User: The target is an L,D-TPase catalytic domain-containing protein from Thioalkalivibrio, possibly just one domain of it.

Target sequence: MVVRVDQQRLYVWENGKVVATFPISTAERGTGNQDGSLQTPLGLHRVARRIGDGVPCGTIFRGRVPTGQVAPILREPGASSATDAITSRILWLEGLEPGRNHGGSVDSFARYIYLHGTDEEGRIGTPASHGCIRLRNQDMIALFARVPLNSLVEILETFR

Starting minibinder: NALELAVEMAEEVYEEILAAEDKLTKKEFAKYIKKIIKEFAKKAGSEEILKALEKEIKEAEKEKPKDSKELGYKFIRKALSYFYKEAEKEQ

Co-folded model of the target and the binder:
């Protein structure tokens, strides 16, 4: 998987070919690896945990546990919710680069950096999160179905 | 194209990192990476790619990774960065 922050898009690569793409929303504050920055971390990651297999589309998570409640989805362009709900599925990322996104104060896993669904579907395509990488709920379910544990994930600002 | 080949190479190195589970020394894993580099450079038909990737594995080794996993991840990042930059020059 490759996340293009500059494009607000995620690309799924299999056998050297792009087999799926999805619009995303990364951090409003841009990219950065520091704990507490509210920025989307850069670099090589892996999918360390997969949470929420089989739950209904739009299911709200709290503390990585499905609540049994389904979020009202805000599809209007730019609409925001007071809850900023984590919905549908969680792919929890672990950084693979010591001193950049793994260990100390730059650890993506300890920062709870996820790929997840959102109740703010109208904001997908623009940077609007607090660090995580957000997808529309149906796209997150489709992504989750294609992405096993240990899948390689690279998060890029640009191709530089 | 060269970027597609580079992604395949990166995935092959990553799969070996997972399979090895600390069973290989840094030197043993570096030899494996160099073998993969030669195979991919042959597929690309480019001596320039071979030289560039051989430089990247040397630079990864110079950063003194703690184990074979760190060596592999450093190489993957450097190799992909090289091919991303080359792809941008053609736009």
């Amino acid at each position: 998987m490759v996340v293009r922050v500059d494009q607000q898009r995620l690309y799924v690569w299999e056998n050297g070919k792009v087999v799926a793409t999805f619009p995303i929303s990364t951090a409003e504050r841009g990219t950065g690896n520091q704990d507490g920055s509210l920025q989307t971390p850069l670099g090589l990651h892996r999918v360390a945990r997969r949470i929420g297999d089989g739950v209904p589309c739009g299911t709200i998570f709290r503390g990585r546990v499905p609540t049994g409640q389904v979020a009202p989805i805000l599809r209007e362009p730019g609409a925001s919710s007071a809850t900023d709900a984590i919905t549908s599925r969680i792919l929890w990322l672990e950084g693979l680069e010591p001193g950049r996104n793994h260990g100390g104060s730059v650890d993506s896993f300890a920062r709870y950096i996820y790929l997840h669904g959102t109740d703010e579907e109208g904001r997908i395509g623009t940077p609007a999160s607090h660090g995580c990488i957000r997808l529309r709920n149906q796209d997150m379910i489709a992504l989750f179905a294609r992405v096993p544990l240990n899948s390689l994930v690279e998060i890029l600002e640009t191709f530089r | 194209n060269a970027l597609e080949l580079a992604v395949e190479m990166a995935e092959e190195v990553y799969e070996e990192i997972l399979a090895a589970e600390d069973k290989l020394t840094k030197k043993e894993f570096a030899k494996y990476i160099k073998k993969i580099i030669k195979e991919f450079a042959k597929k690309a038909g480019s001596e320039e790619i071979l030289k560039a990737l051989e430089k990247e594995i040397k630079e990864a080794e110079k950063e003194k990774p703690k184990d074979s996993k760190e060596l592999g991840y450093k190489f993957i990042r450097k190799a992909l960065s090289y091919f991303y930059k080359e792809a941008e020059k053609e736009q």

Where do the two meet?

Advisor: Binder helices 1 and 4 lie across target strands and loops. Helix 1 touches the target's Trp13, Asn15, Gly16, Asn150 and Leu152, while helix 4 covers its Leu44, Leu96 to Pro98, Glu154, Leu156 and Phe159. Every structure and effect here is computed, with nothing measured in a lab. Each round compares a binder variant with the reference, the best design so far.

User: What does lysine in place of Arg77 do?

Advisor: It is predicted to weaken binding. This helix 4 arginine forms a salt bridge with target Glu97, despite the like charge of target Arg100 nearby. Lysine keeps the charge but yields no reliable pose, suggesting that arginine's reach or broad hydrogen-bonding tip matters.

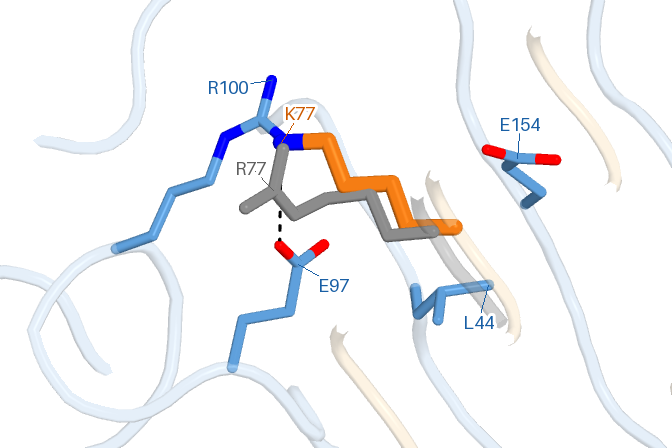
Lysine (orange) in place of binder Arg77 (gray), with target Leu44, Glu97, Arg100 and Glu154 in blue. Throughout, dashed lines are the polar contacts of just the one model drawn; the text counts only contacts that most of the models share.

User: And arginine in place of Glu4, on helix 1?

Advisor: The modelled interface deteriorates. Glutamate rests against target Trp13 and Gly16. Arginine is longer and reverses the charge, but the binder's placement becomes too uncertain to say which matters.

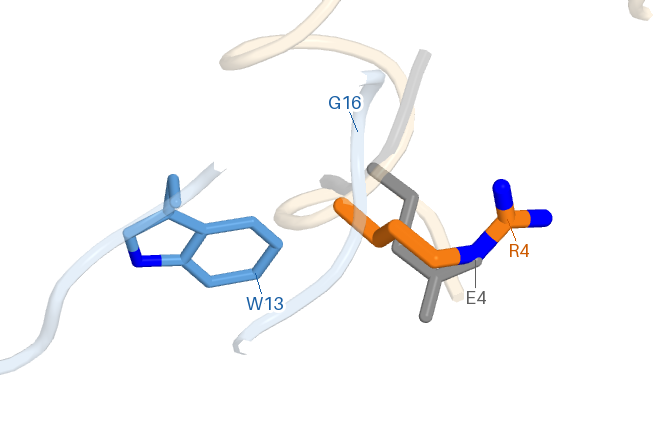
Arginine in place of binder Glu4, with target Trp13 and Gly16.

User: What about tryptophan in place of Glu70, with aspartate in place of Ile76?

Advisor: Predicted binding weakens greatly, and no dependable pose emerges. On helix 4, Glu70 meets target Pro98 and Ile76 meets target Leu44. Putting a charge against leucine is plausibly costly, though either mutation could be responsible.

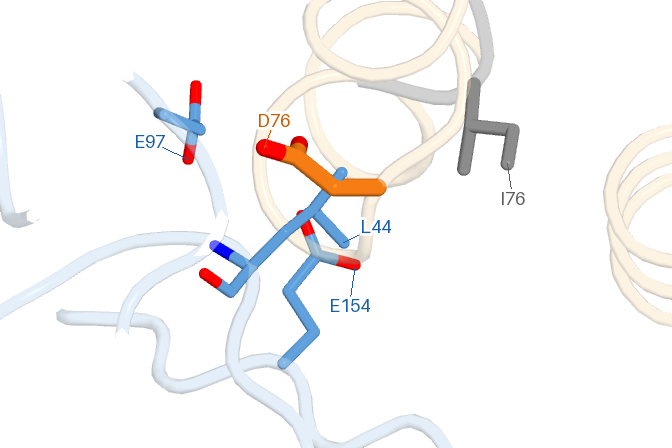
Aspartate in place of binder Ile76, overlaid on the reference pose, with target Leu44, Glu97 and Glu154.

User: Aspartate in place of Lys66?

Advisor: The modelled interface is essentially unchanged, so the reference stays. Neither residue keeps contact with the target from this binder loop, which probably explains why reversing the charge is tolerated.

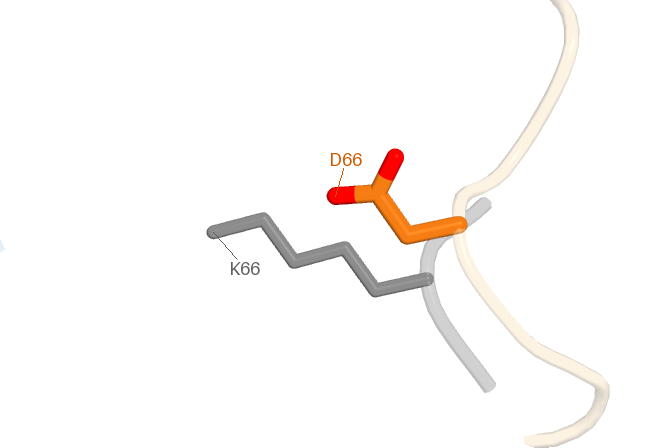
Aspartate in place of binder Lys66, with no target residue close enough to draw.

User: How does alanine in place of Glu11 fare?

Advisor: Predicted binding holds level, and the mutation is not kept. This helix 1 glutamate only grazes target Trp13, Asn15 and Gly16, so alanine apparently gives up little by falling short of them.

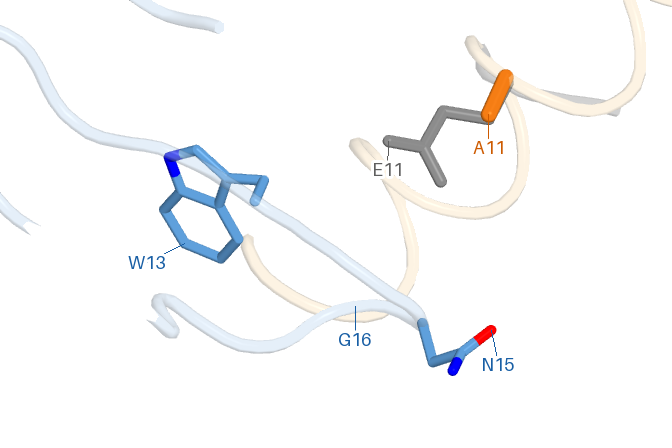
Alanine in place of binder Glu11, with target Trp13, Asn15 and Gly16.

User: What about leucine in place of Glu4?

Advisor: This mutation is predicted to weaken binding. A hydrophobic side chain might seem a natural partner for target Trp13, yet glutamate's packing gives way to an uncertain pose.

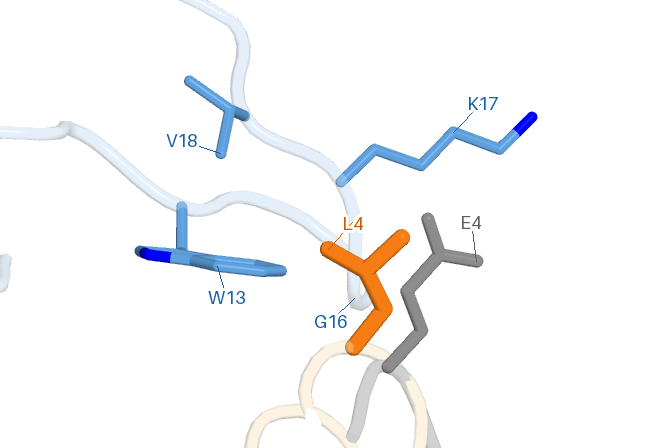
Leucine in place of binder Glu4, overlaid on the reference pose, with target Trp13, Gly16, Lys17 and Val18.

User: Lysine in place of Ala30?

Advisor: It makes no real difference to the modelled interface and is not carried forward. The position is on helix 2, where neither side chain steadily engages the target.

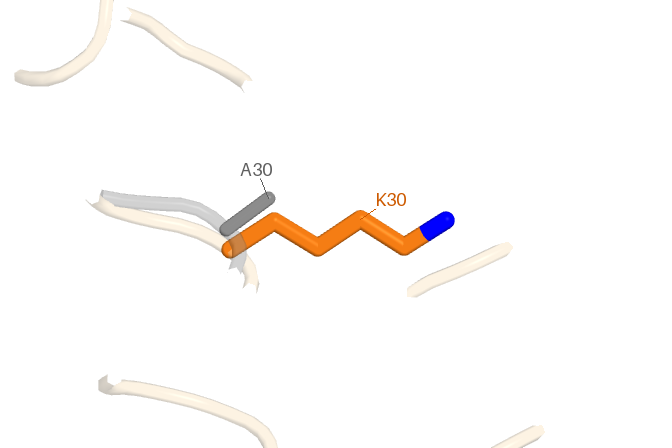
Lysine in place of binder Ala30, with no target residue within drawing range.

User: And tryptophan in place of Glu4?

Advisor: The modelled interface deteriorates, with no trustworthy arrangement against target Trp13 and Gly16. Positive, aliphatic and aromatic replacements all trail glutamate, so its charge or shape may suit this spot, although no salt bridge explains the preference.

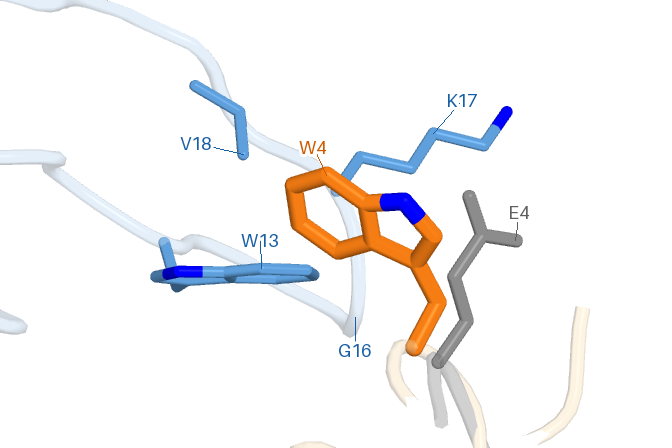
Tryptophan in place of binder Glu4, overlaid on the reference pose, with target Trp13, Gly16, Lys17 and Val18.

User: What happens with arginine in place of Glu70 and phenylalanine in place of Ile76?

Advisor: Together they are predicted to weaken binding sharply, leaving the binder without a settled position. The ring may be too bulky where isoleucine fits target Leu44, but its effect cannot be separated from the charge reversal beside target Pro98.

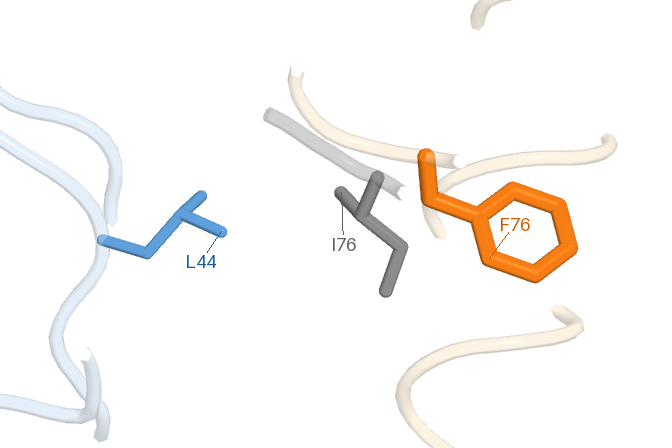
Phenylalanine in place of binder Ile76, overlaid on the reference pose, with target Leu44.

User: Phenylalanine in place of Glu70, alone?

Advisor: Predicted binding weakens, so the starting design remains the reference. A rigid ring may fit against target Pro98 less easily than flexible glutamate, though the pose is too doubtful to confirm that.

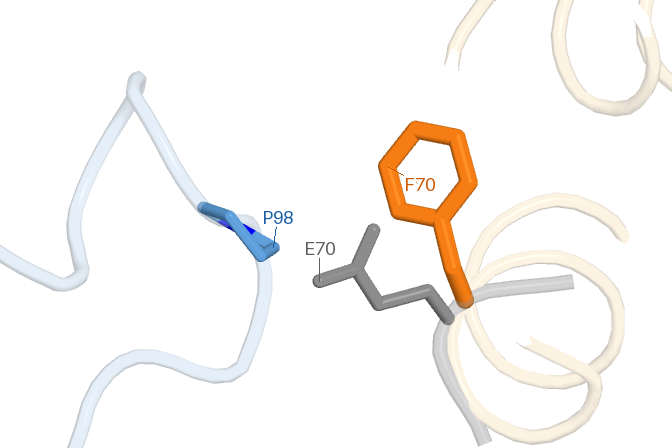
Phenylalanine in place of binder Glu70, with target Pro98.

User: How about lysine in place of Glu8, with asparagine in place of Tyr14?

Advisor: The modelled interface improves greatly, and this pair of helix 1 mutations enters the reference. Lys8 keeps glutamate's contact with target Asn15 and extends to target Gly16. Asn14, like tyrosine, hydrogen-bonds to the backbone of target Asn150 and touches target Leu152, but it no longer packs against Asn150.

On helix 4, Tyr73 now reaches target Leu152, and Arg77 gains a salt bridge with target Glu154. Removing the large ring may let both helices settle better, but neither mutation is tested alone.

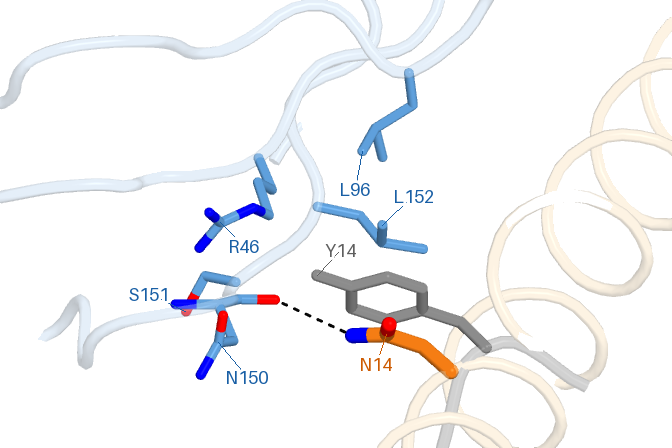
Asparagine in place of binder Tyr14, with target Arg46, Leu96, Asn150 and Leu152.

User: From that reference, what does aspartate in place of Asn14 do?

Advisor: It is predicted to weaken binding severely. Contact with target Leu152 survives, but the hydrogen bond to target Asn150 disappears. Aspartate has nearly asparagine's shape without its donor group, so a backbone oxygen may be left facing a negative charge.

Binder Leu18 also loses target Asn150, and the two new helix 4 contacts vanish. Binder Tyr73 instead meets target Leu44 and Arg46, and binder Glu4 gains target Gly16, without making up the loss.

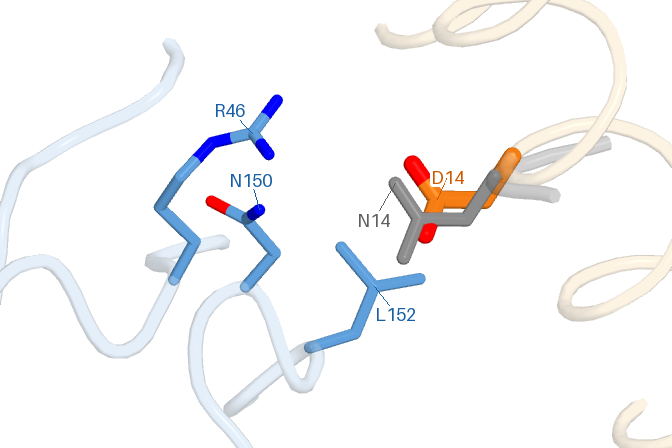
Aspartate in place of binder Asn14, with target Arg46, Asn150 and Leu152.

User: Proline in place of Leu18?

Advisor: The modelled interface deteriorates greatly. Leucine's packing against target Asn150 is lost, as is binder Tyr73's against target Leu152. Proline lacks the backbone hydrogen that a helix relies on, so it may distort helix 1 as well as remove a contact.

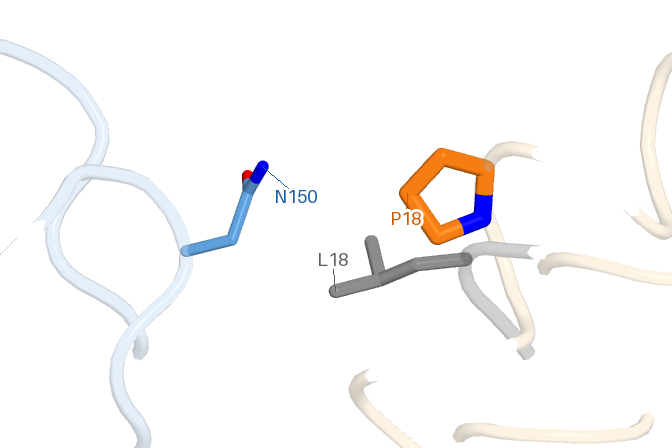
Proline in place of binder Leu18, with target Asn150.

User: What about lysine in place of Asn14, plus phenylalanine in place of Tyr84?

Advisor: Predicted binding is far weaker in this round, with no credible pose. On helix 4, Tyr84 hydrogen-bonds to target Glu154 and lies against target Leu156 and Phe159. Phenylalanine lacks the hydroxyl for that bond, while lysine may be too long to copy asparagine's bond to target Asn150. Either or both could account for the drop.

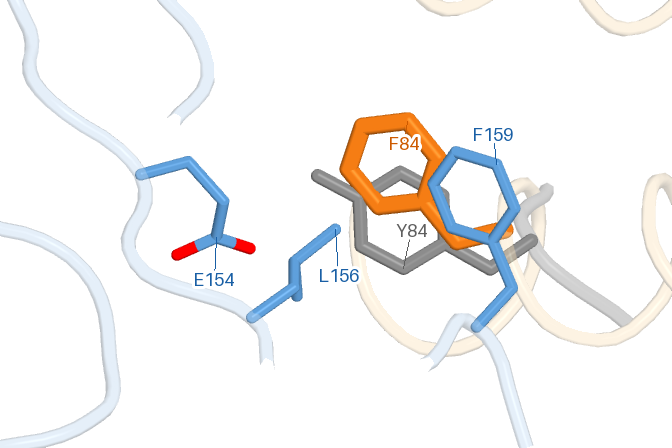
Phenylalanine in place of binder Tyr84, overlaid on the reference pose, with target Glu154, Leu156 and Phe159.

User: And tyrosine in place of Val7?

Advisor: It is predicted to strengthen binding and joins the reference. From helix 1, valine reaches target Trp13, whereas tyrosine spans both Trp13 and target Val2, probably covering that hydrophobic patch more fully. Nearby, binder Glu4 takes over from Lys8 against target Gly16, and binder Leu3 leaves target Trp13.

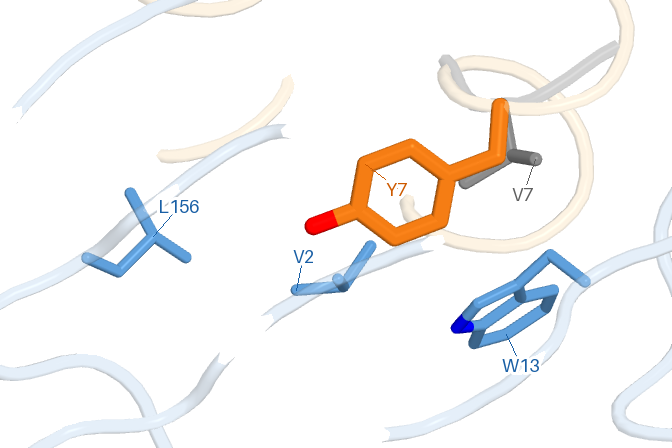
Tyrosine in place of binder Val7, with target Val2, Trp13 and Leu156.

User: What comes of glutamine in place of Tyr7, with phenylalanine in place of Glu88?

Advisor: The modelled interface stays about level, and neither is kept. Glutamine holds target Trp13 but loses target Val2. On helix 4, phenylalanine leans against target Phe159, which glutamate only brushes in the reference, and binder Lys8 regains target Gly16. Gains and losses may cancel, though this round cannot separate them.

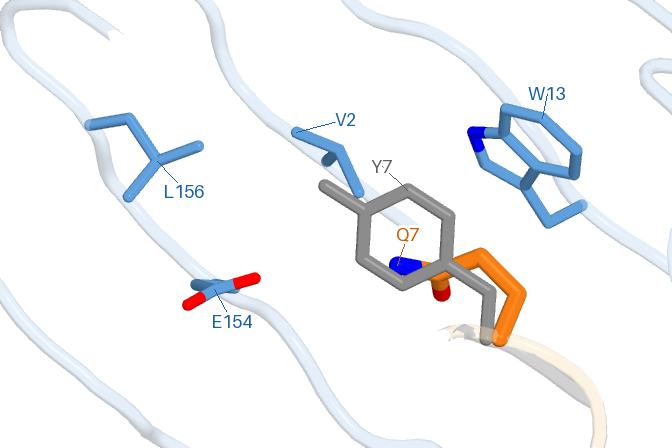
Glutamine in place of binder Tyr7, with target Val2, Trp13, Glu154 and Leu156.

User: Methionine in place of Glu70?

Advisor: Predicted binding is much the same, so glutamate stays. Both touch target Pro98, suggesting that the charge is dispensable. Methionine's flexibility may explain why it is tolerated where phenylalanine is not, although their references differ.

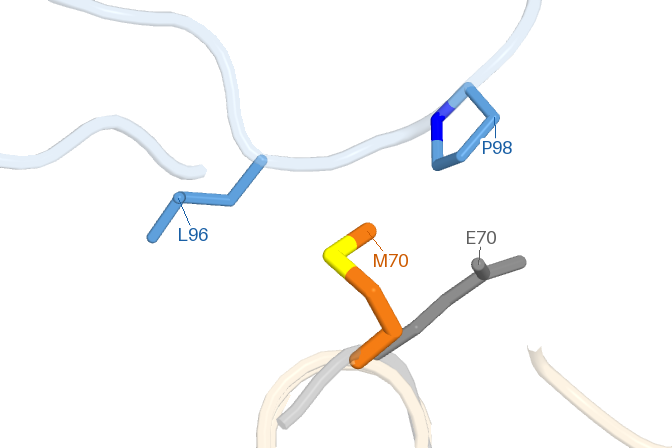
Methionine in place of binder Glu70, with target Leu96 and Pro98.

User: And aspartate in place of Ser81?

Advisor: The modelled interface improves, making this the new reference. Neither residue at this helix 4 position has a lasting target contact. Elsewhere, binder Lys8 gains a hydrogen bond to target Asn15, and binder Leu80 settles against target Glu154. The effect appears indirect, and the contacts do not reveal how it arises.

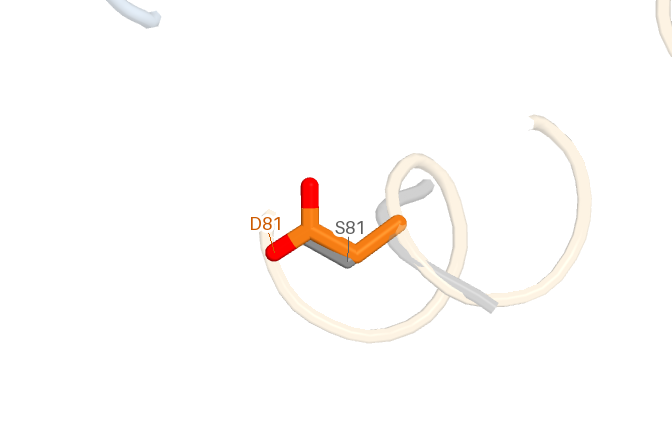
Aspartate in place of binder Ser81, with no target residue near enough to show.

User: Which variant ranks highest overall?

Advisor: The one carrying Tyr7, Lys8, Asn14 and Asp81. Its interface is confidently modelled, and its predicted binding is far stronger than the starting design's.

Its sequence: NALELAYKMAEEVNEEILAAEDKLTKKEFAKYIKKIIKEFAKKAGSEEILKALEKEIKEAEKEKPKDSKELGYKFIRKALDYFYKEAEKEQ

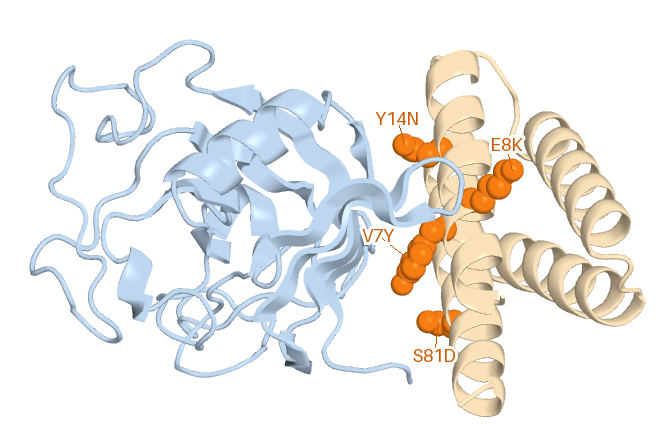
The whole final complex, with the target pale blue, the binder pale orange and side chains that differ from the start as orange spheres.

User: So what does this target want from a binder?

Advisor: On helix 1, the predictions favor a compact, neutral hydrogen-bond donor at position 14 for the backbone of target Asn150, with binder Leu18 packing alongside. They also favor tyrosine at 7 over target Val2 and Trp13, and glutamate at 4 beside target Trp13 and Gly16. Lysine at 8 engages target Asn15, though its own contribution is not isolated.

On helix 4, they favor arginine at 77 bridging target Glu97 and Glu154, and tyrosine at 84, offering its hydroxyl to target Glu154 and its ring to target Leu156 and Phe159. Binder Tyr73 and Ile76 supply hydrophobic cover for target Leu96, Leu44 and Leu152, and aspartate at 81 seems to help indirectly. The evidence on replacing positions 76 and 84 comes only from paired mutations.

The predictions disfavor aspartate at binder position 14, proline at 18, lysine at 77, phenylalanine at 70, and arginine, leucine or tryptophan at 4. With less certainty, they also argue against lysine at 14, a charge or ring at 76, and losing the hydroxyl at 84.